Editing a nanobody against 5-carboxymethyl-2-hydroxymuconate isomerase

The target is 5-carboxymethyl-2-hydroxymuconate isomerase from Rhodobacterales.

Target sequence: MPHADLKYSPDLSFDPQAMFTAIEQTILAHDSGSGDCKCRSYPAEASNHTHLLIEISMLTKPHRDEAFTRTLRDAIAAAVKHHLTQSCYISLAITYSDAMYLTDRHDVG

Starting nanobody, numbered sequentially along the chain: QVQLVESGGGLVQVGGSLRLSCVVSGSTFSLYVIGWYRQAPGKRREMVADIIGLSLTYYAGSVKGRFTISRDNAKKTSYLQMNNVKPEDTGVYYCRLLTASTYWGQGTQVTVSS

A model of the two together, with the target as the first chain:
Amino acid sequence: MPHADLKYSPDLSFDPQAMFTAIEQTILAHDSGSGDCKCRSYPAEASNHTHLLIEISMLTKPHRDEAFTRTLRDAIAAAVKHHLTQSCYISLAITYSDAMYLTDRHDVG
Amino acid sequence: QVQLVESGGGLVQVGGSLRLSCVVSGSTFSLYVIGWYRQAPGKRREMVADIIGLSLTYYAGSVKGRFTISRDNAKKTSYLQMNNVKPEDTGVYYCRLLTASTYWGQGTQVTVSS
Repeated sequence: MPHADLKYSPDLSFDPQAMFTAIEQTILAHDSGSGDCKCRSYPAEASNHTHLLIEISMLTKPHRDEAFTRTLRDAIAAAVKHHLTQSCYISLAITYSDAMYLTDRHDVG
Repeated sequence: QVQLVESGGGLVQVGGSLRLSCVVSGSTFSLYVIGWYRQAPGKRREMVADIIGLSLTYYAGSVKGRFTISRDNAKKTSYLQMNNVKPEDTGVYYCRLLTASTYWGQGTQVTVSS
């Protein structure tokens, strides 16, 4: 149940659906049991510098150790850079859930 | 102990075809981020093609429609099919594997002659 939040300066332009697909496919390649990644983009109302901050949250699991996380972080960064045509700062953080995190599906029959 | 070995380079005439191979050894993981870069004399090393994740492929604009990247995870091999080559394609071609570290091959020379 990963989530990805893309927070960026308003002078950056990119195709958000292509970016979301790249992030999701990269996560699934490294962890096929992760399920769908829910992605969102947030252009800043005001900002300084040209930048993209990507925050990815995932469930805590034993196989998601430091080596796994470094591999995934760098793979996602590589994928994201293919969709950026402007020079910018890029920051990417992967965080893991604590015990108070709820993930659920609401279905309307 | 991860090694990348490129092969298949050489002399090719303009409009011809060439297939490059990159065999990865010493790795226990799949080739989820593998690509090809090239460097012409006096220029920086530049991306030619990448495979990222399950099936995403990316190409430099100058090679789109002419080059095709593929991989065979069972053989730990990536391929670059170069069709309709141009003089501008001349350079040393490097395989790159990205994991927790970046690994490069030693390169294979491609020379396009008229």

All structures here, and all verdicts on whether an edit strengthens, weakens or preserves binding, are computed rather than measured.

Q: Step 1 makes the edit Y32M in the nanobody's CDR1. True or false: the variant and the starting design are predicted to bind about equally?

A: True, about equally. Y32 rests against the target's A29 and H30, and methionine reaches the same residues. A flexible nonpolar chain covers this patch too, which suggests that the ring and hydroxyl are dispensable. The starting design remains the current lead.

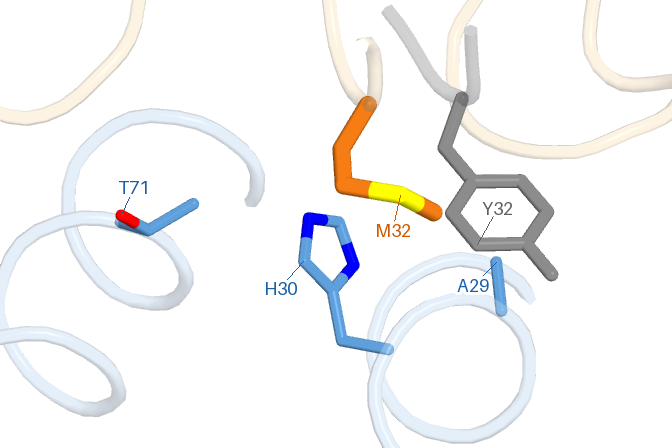
Y32M near target A29, H30 and T71, with the old side chain gray, the new one orange and target residues blue. Dashes in these pictures mark polar contacts in a single prediction; a bond that most other predictions lack is treated as absent in the text.

Q: In step 2, would the binder be expected to bind better or worse after Y58L in CDR2?

A: Far worse, so Y58 stays. The tyrosine packs against the target's H82 and H83 and hydrogen-bonds to H83. The variant cannot be placed reliably on the target, plausibly because leucine is shorter, has no flat ring and offers no side-chain hydrogen bond.

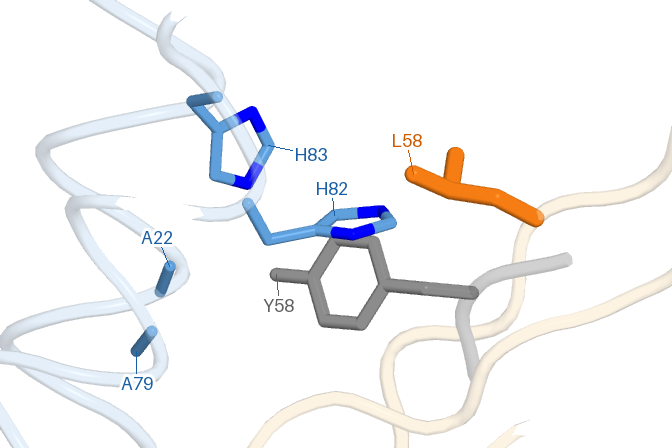
Y58L with target A22, A79, H82 and H83.

Q: Does the CDR2 variant of step 3, L56F, show enhanced predicted affinity over the current lead?

A: No, greatly diminished, and the edit is dropped. L56 lies against A22 and Q25 on a target helix, whereas the phenylalanine variant has no dependable binding mode. Both side chains are hydrophobic, so the likely difficulty is fitting a larger, rigid ring.

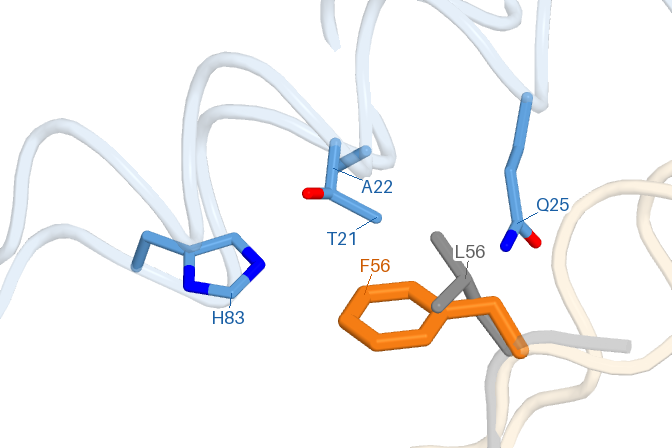
L56F laid onto the earlier design's pose, beside target T21, A22, Q25 and H83.

Q: How would you characterise the modelled effect on binding of step 4, Y32F/I52L/L54E?

A: Strongly unfavourable, and nothing is kept. In the current lead, Y32 meets target A29 and H30, I52 in CDR2 meets target A79, and nearby L54 has no lasting contact. The variant's position on the target is uncertain. Changed branching at 52 or the new charge at 54 could be responsible, but the edits cannot be separated.

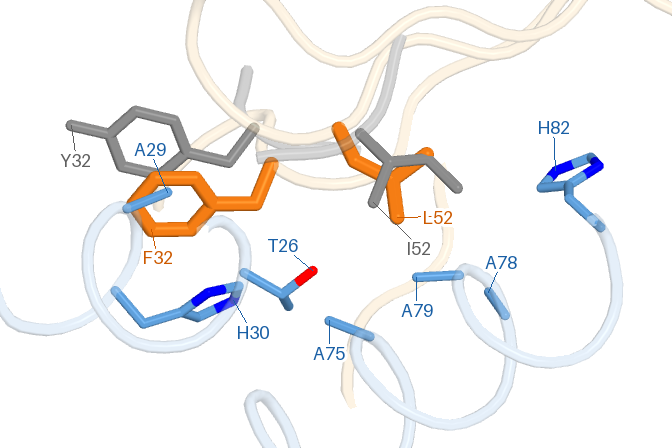
I52L and Y32F with target residues including A29, H30 and A79.

Q: Which direction does predicted affinity move in step 5, with L31G in CDR1?

A: Upward, and this variant becomes the current lead. L31 has no persistent contact with the target, while G31 just grazes target A29 and H30. So small a contact hardly explains the gain. Removing the side chain may let the loop settle closer or adopt a backbone shape that leucine disfavours.

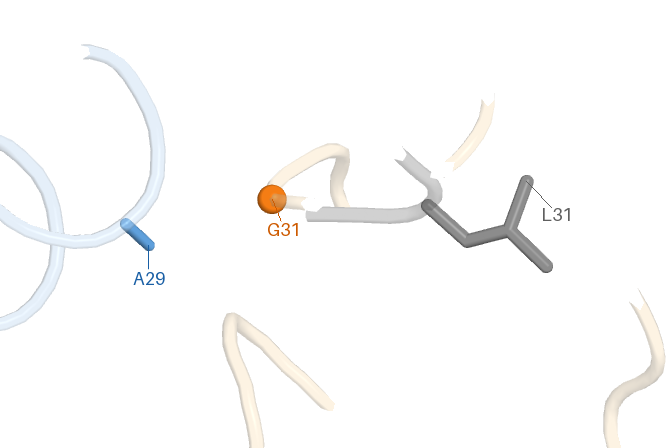
L31G near target A29, with the old binder laid onto the new pose.

Q: Should step 6, Y32L/L98I/T99D, be considered a predicted gain-of-binding variant?

A: No, it is predicted to lose binding, and is set aside. In the current lead, Y32 sits against target H30 and T71, but leucine keeps only T71. In CDR3, I98 meets target D74 as L98 does, while D99 gives up threonine's light contact with target T71 and D74. The binder's A100 also leaves target R70. The thinner interface may explain the loss, though no single edit can be blamed.

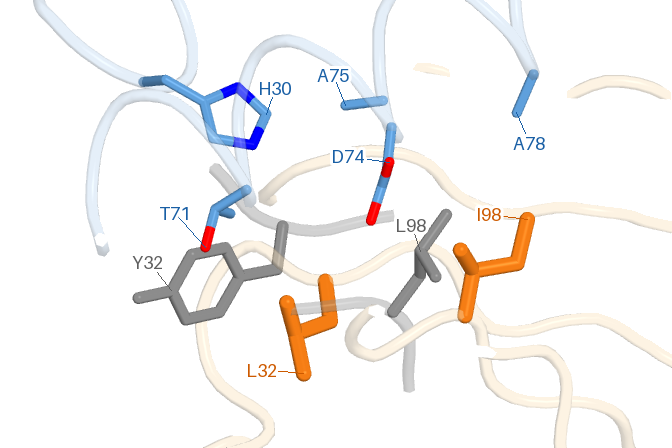
L98I and Y32L with target H30, T71, D74, A75 and A78.

Q: Step 7 makes Y32L/I52F/L98I. True or false: the variant and the current lead are predicted to bind about equally?

A: False; the variant is predicted to bind better, and all three edits enter the current lead. I52 touches target T26 and A79, whereas F52 spreads over A78, A79 and H82. Small alanines leave a shallow, nonpolar helix face that should suit a broad ring. I98 adds target A75 to D74, while L32 only brushes target H30 and T71.

CDR3 adjusts too: the T99 backbone gains a hydrogen bond to target T71, and A100 trades target R70 for A67. Step 6 shares Y32L/L98I, which makes I52F an attractive explanation, but that step also carries T99D, so the credit stays with the combination.

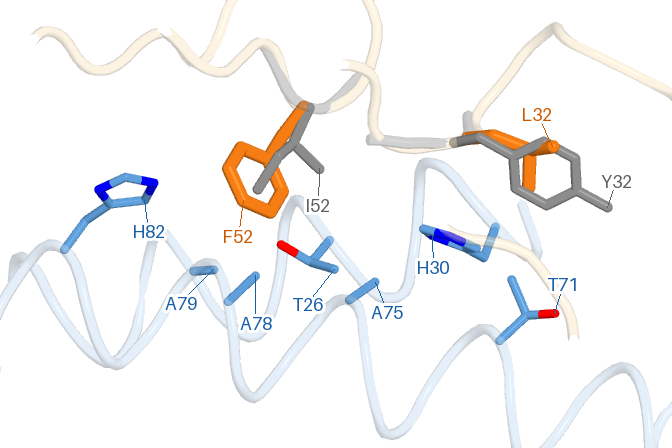
I52F and Y32L with target residues including H30, T71, A78, A79 and H82.

Q: In step 8, would the binder be expected to bind better or worse after L32F/F52L/S101G?

A: Much worse, and the current lead stands. No convincing complex emerges. The binder's L32 has only a marginal contact and S101 in CDR3 has no stable one, so losing the F52 ring over target A78, A79 and H82 is the natural suspect. Added bulk at 32 or a looser CDR3 could also contribute.

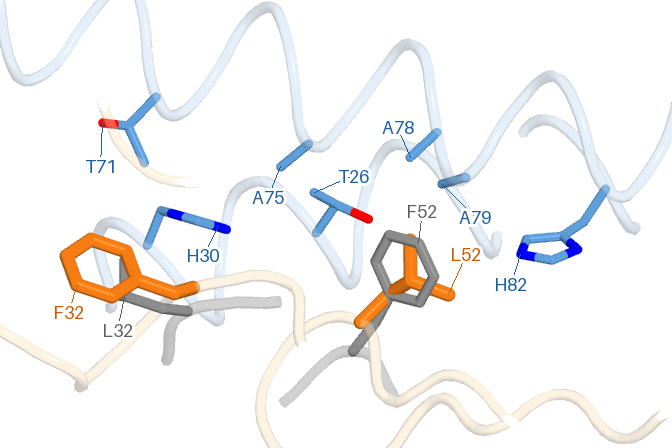
F52L and L32F with target residues including H30, T71, A78, A79 and H82.

Q: Does step 9, F52L/Y58F/A100S, show enhanced predicted affinity over the current lead?

A: No, sharply diminished, with no trustworthy pose, so the edits are discarded. F52L removes a ring from target A78, A79 and H82, and Y58F removes the hydroxyl that presumably bonds to target H83. A100S adds polarity where the binder packs against target A67 and makes a backbone hydrogen bond to T71. Any of these could matter.

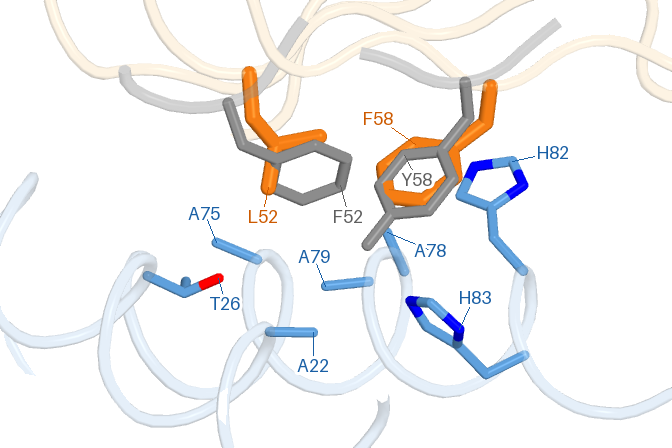
F52L and Y58F with target residues including A78, A79, H82 and H83.

Q: How would you characterise the modelled effect on binding of step 10, G31L/G53I/A100F?

A: Very unfavourable, and the current lead is unchanged. G31 skims target A29 and H30, G53 in CDR2 skims A29, and A100 lies against target A67 and T71. All three become much bulkier, and the variant finds no reliable placement. Crowding is a reasonable inference, although the starting design accommodates L31.

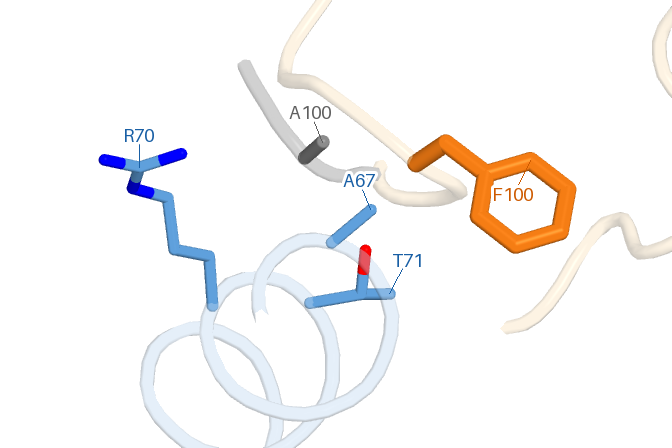
A100F with target A67, R70 and T71.

Q: Which direction does predicted affinity move in step 11, with V33S in CDR1?

A: Steeply downward, so valine is retained. V33 packs against target A75, a modest-looking contact, yet serine alone is enough to leave the pose in doubt. A smaller, polar side chain probably covers the alanine's methyl group poorly. Valine may also help hold the binder's local shape.

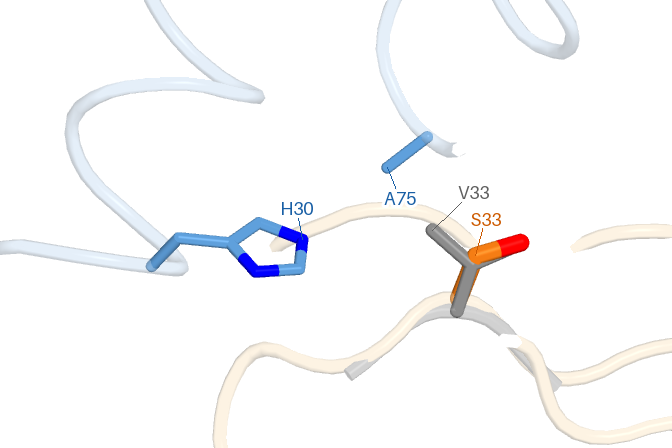
V33S with target H30 and A75.

Q: Should step 12, G31P/V33I/A100G, be considered a predicted gain-of-binding variant?

A: No, it is predicted to lose heavily and is not carried forward. Proline constrains the backbone where G31 approaches target A29 and H30. Isoleucine adds bulk where V33 meets target A75, and glycine removes the methyl of A100 beside target A67. Without a credible pose, these possible costs cannot be told apart.

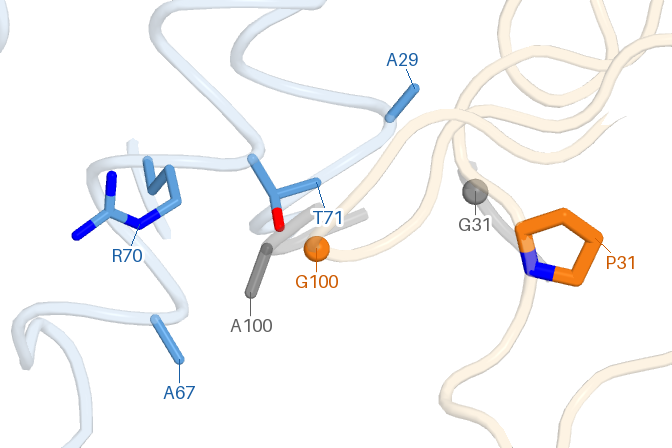
A100G and G31P with target A29, A67, R70 and T71.

Q: Step 13 makes G31L/F52L/I98L. True or false: the variant and the current lead are predicted to bind about equally?

A: False; the variant is predicted to bind far worse and is dropped. It has no well-defined pose. Binder positions 31 and 98 revert to their starting leucines, giving up glycine beside target A29 and H30 and isoleucine against D74 and A75, while 52 loses its ring. Every variant with leucine at 52 so far fares badly, which hints at a poor fit, but each carries other edits too.

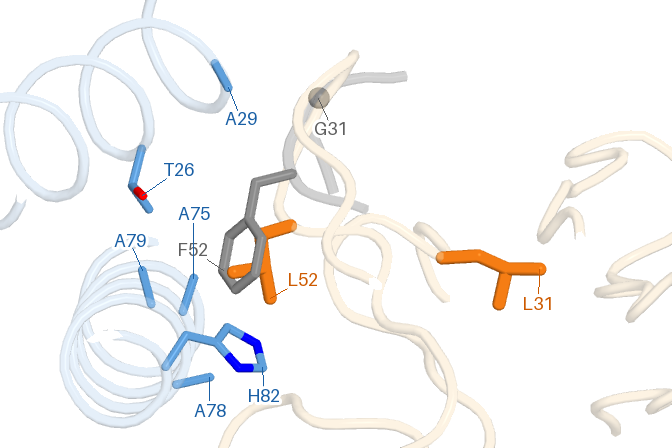
F52L and G31L with target residues including A29, A78, A79 and H82.

Q: In step 14, would the binder be expected to bind better or worse after T99D in CDR3?

A: Better, and the variant becomes the current lead. T99 makes a backbone hydrogen bond to target T71, while D99 only touches that residue lightly, so the contacts do not explain the gain. Aspartate might favour a useful loop shape. The same edit is part of the losing step 6, so either its effect depends on its neighbours or the other edits there outweigh it.

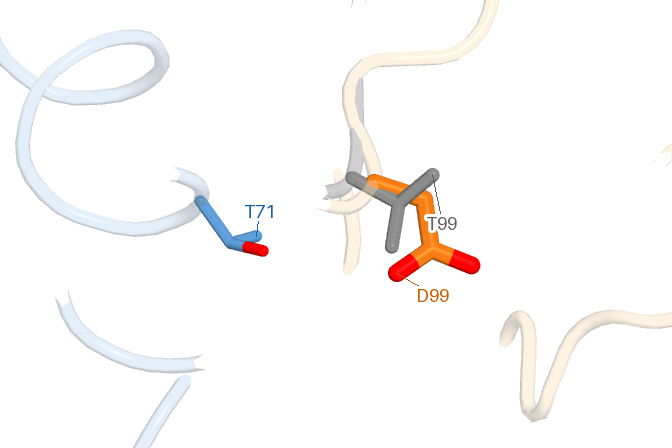
T99D beside target T71.

Q: Does step 15, L56F/Y58Q/A100G, show enhanced predicted affinity over the current lead?

A: No, greatly diminished, and the current lead holds. The variant cannot be positioned with confidence. L56, which rests on target A22, takes the edit that is damaging alone in step 3. Glutamine at 58 can hydrogen-bond but lacks tyrosine's ring for packing against target H82 and H83, and A100G strips the side chain beside target A67. The individual costs are unresolved.

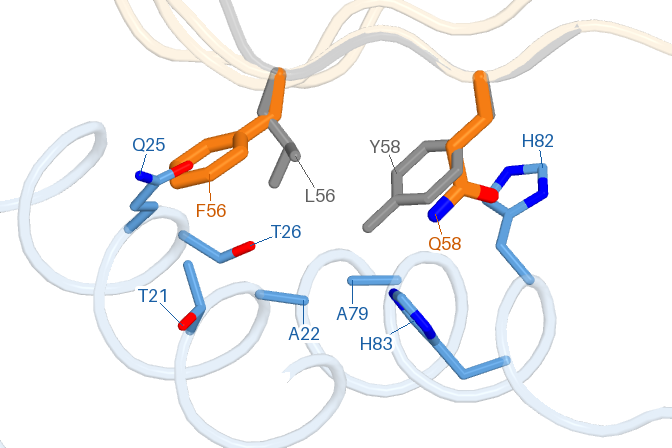
Y58Q and L56F laid onto the earlier design's pose, with target residues including A22, Q25, H82 and H83.

Q: How would you characterise the modelled effect on binding of step 16, V33W/L56Y/A100G?

A: Severely unfavourable, and none of the edits is adopted. Large rings replace V33 against target A75 and L56 against target A22, while A100 again loses its methyl. No persuasive binding mode remains. Overfilling these close contacts is plausible and agrees with step 3, although A100G is never tested alone.

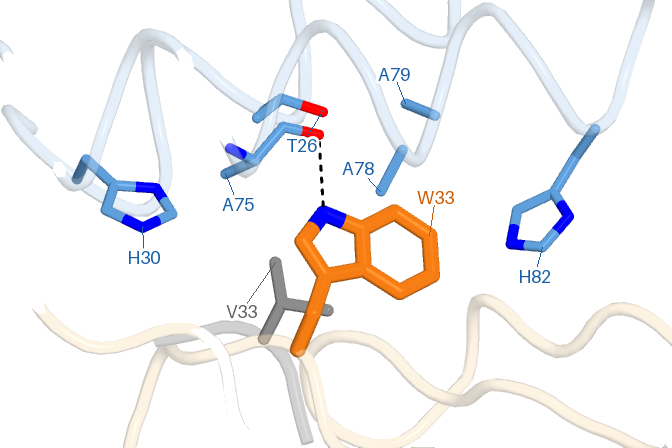
V33W with target residues including H30, A75, A78 and A79.

Q: Which direction does predicted affinity move in step 17, with L32K/D50N/D99N?

A: Far downward, with an uncertain pose, so the current lead is kept. D50 in CDR2 packs against target H82 and hydrogen-bonds to it, and neutral asparagine may be a poorer partner for histidine. The variant also loses the charge of D99 near target T71 and puts a positive one at 32, near target H30 and T71. Either the local changes or the overall shift in charge could be responsible.

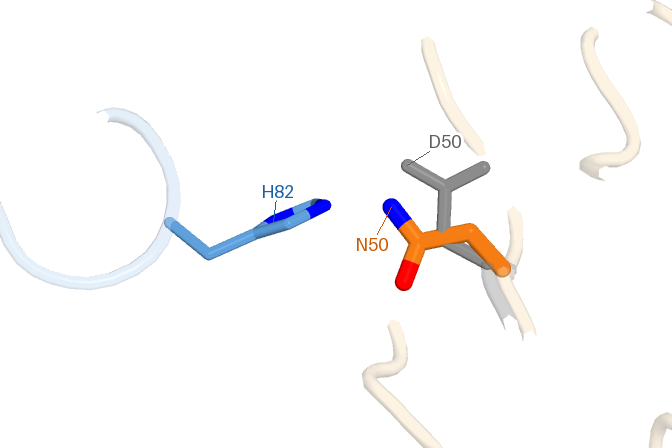
D50N laid onto the earlier design's pose, beside target H82.

The best design overall comes from step 14 and carries L31G/Y32L/I52F/L98I/T99D. It is predicted to bind far better than the starting nanobody, with a confidently modelled interface.

Final sequence: QVQLVESGGGLVQVGGSLRLSCVVSGSTFSGLVIGWYRQAPGKRREMVADIFGLSLTYYAGSVKGRFTISRDNAKKTSYLQMNNVKPEDTGVYYCRLIDASTYWGQGTQVTVSS

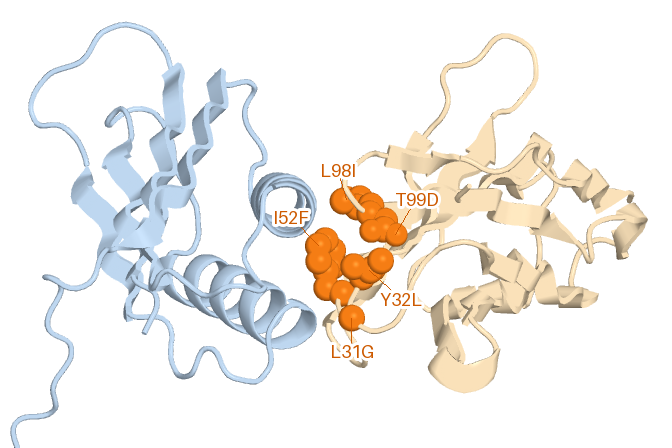
The whole final complex, with the target pale blue, the binder pale orange and side chains that differ from the start as orange spheres.

The predictions favour a binder that fits closely over this target's alanine-rich helices and offers hydrogen bonds to its histidines. Target H82 is surrounded by the binder's framework M47 and by D50, F52 and Y58, with D50 bonding to H82 and Y58 to H83. The preferred design has an acid at 50, an aromatic ring at 52 over target A78 and A79, and tyrosine at 58. Elsewhere it uses aliphatic side chains: V33 on target A75, L56 on A22, I98 on D74 and A75, and A100 on A67, with the A100 backbone bonding to T71. Glycine at binder position 31 and, in this setting, aspartate at 99 are favoured despite little direct contact, while 32 tolerates some variation.

The clearest edits to avoid, each predicted to be very costly alone, are V33S, L56F and Y58L. The predictions also lean against leucine at 52, large residues at 33 or 53, replacing A100 and neutralising D50, though those warnings come only from combined edits.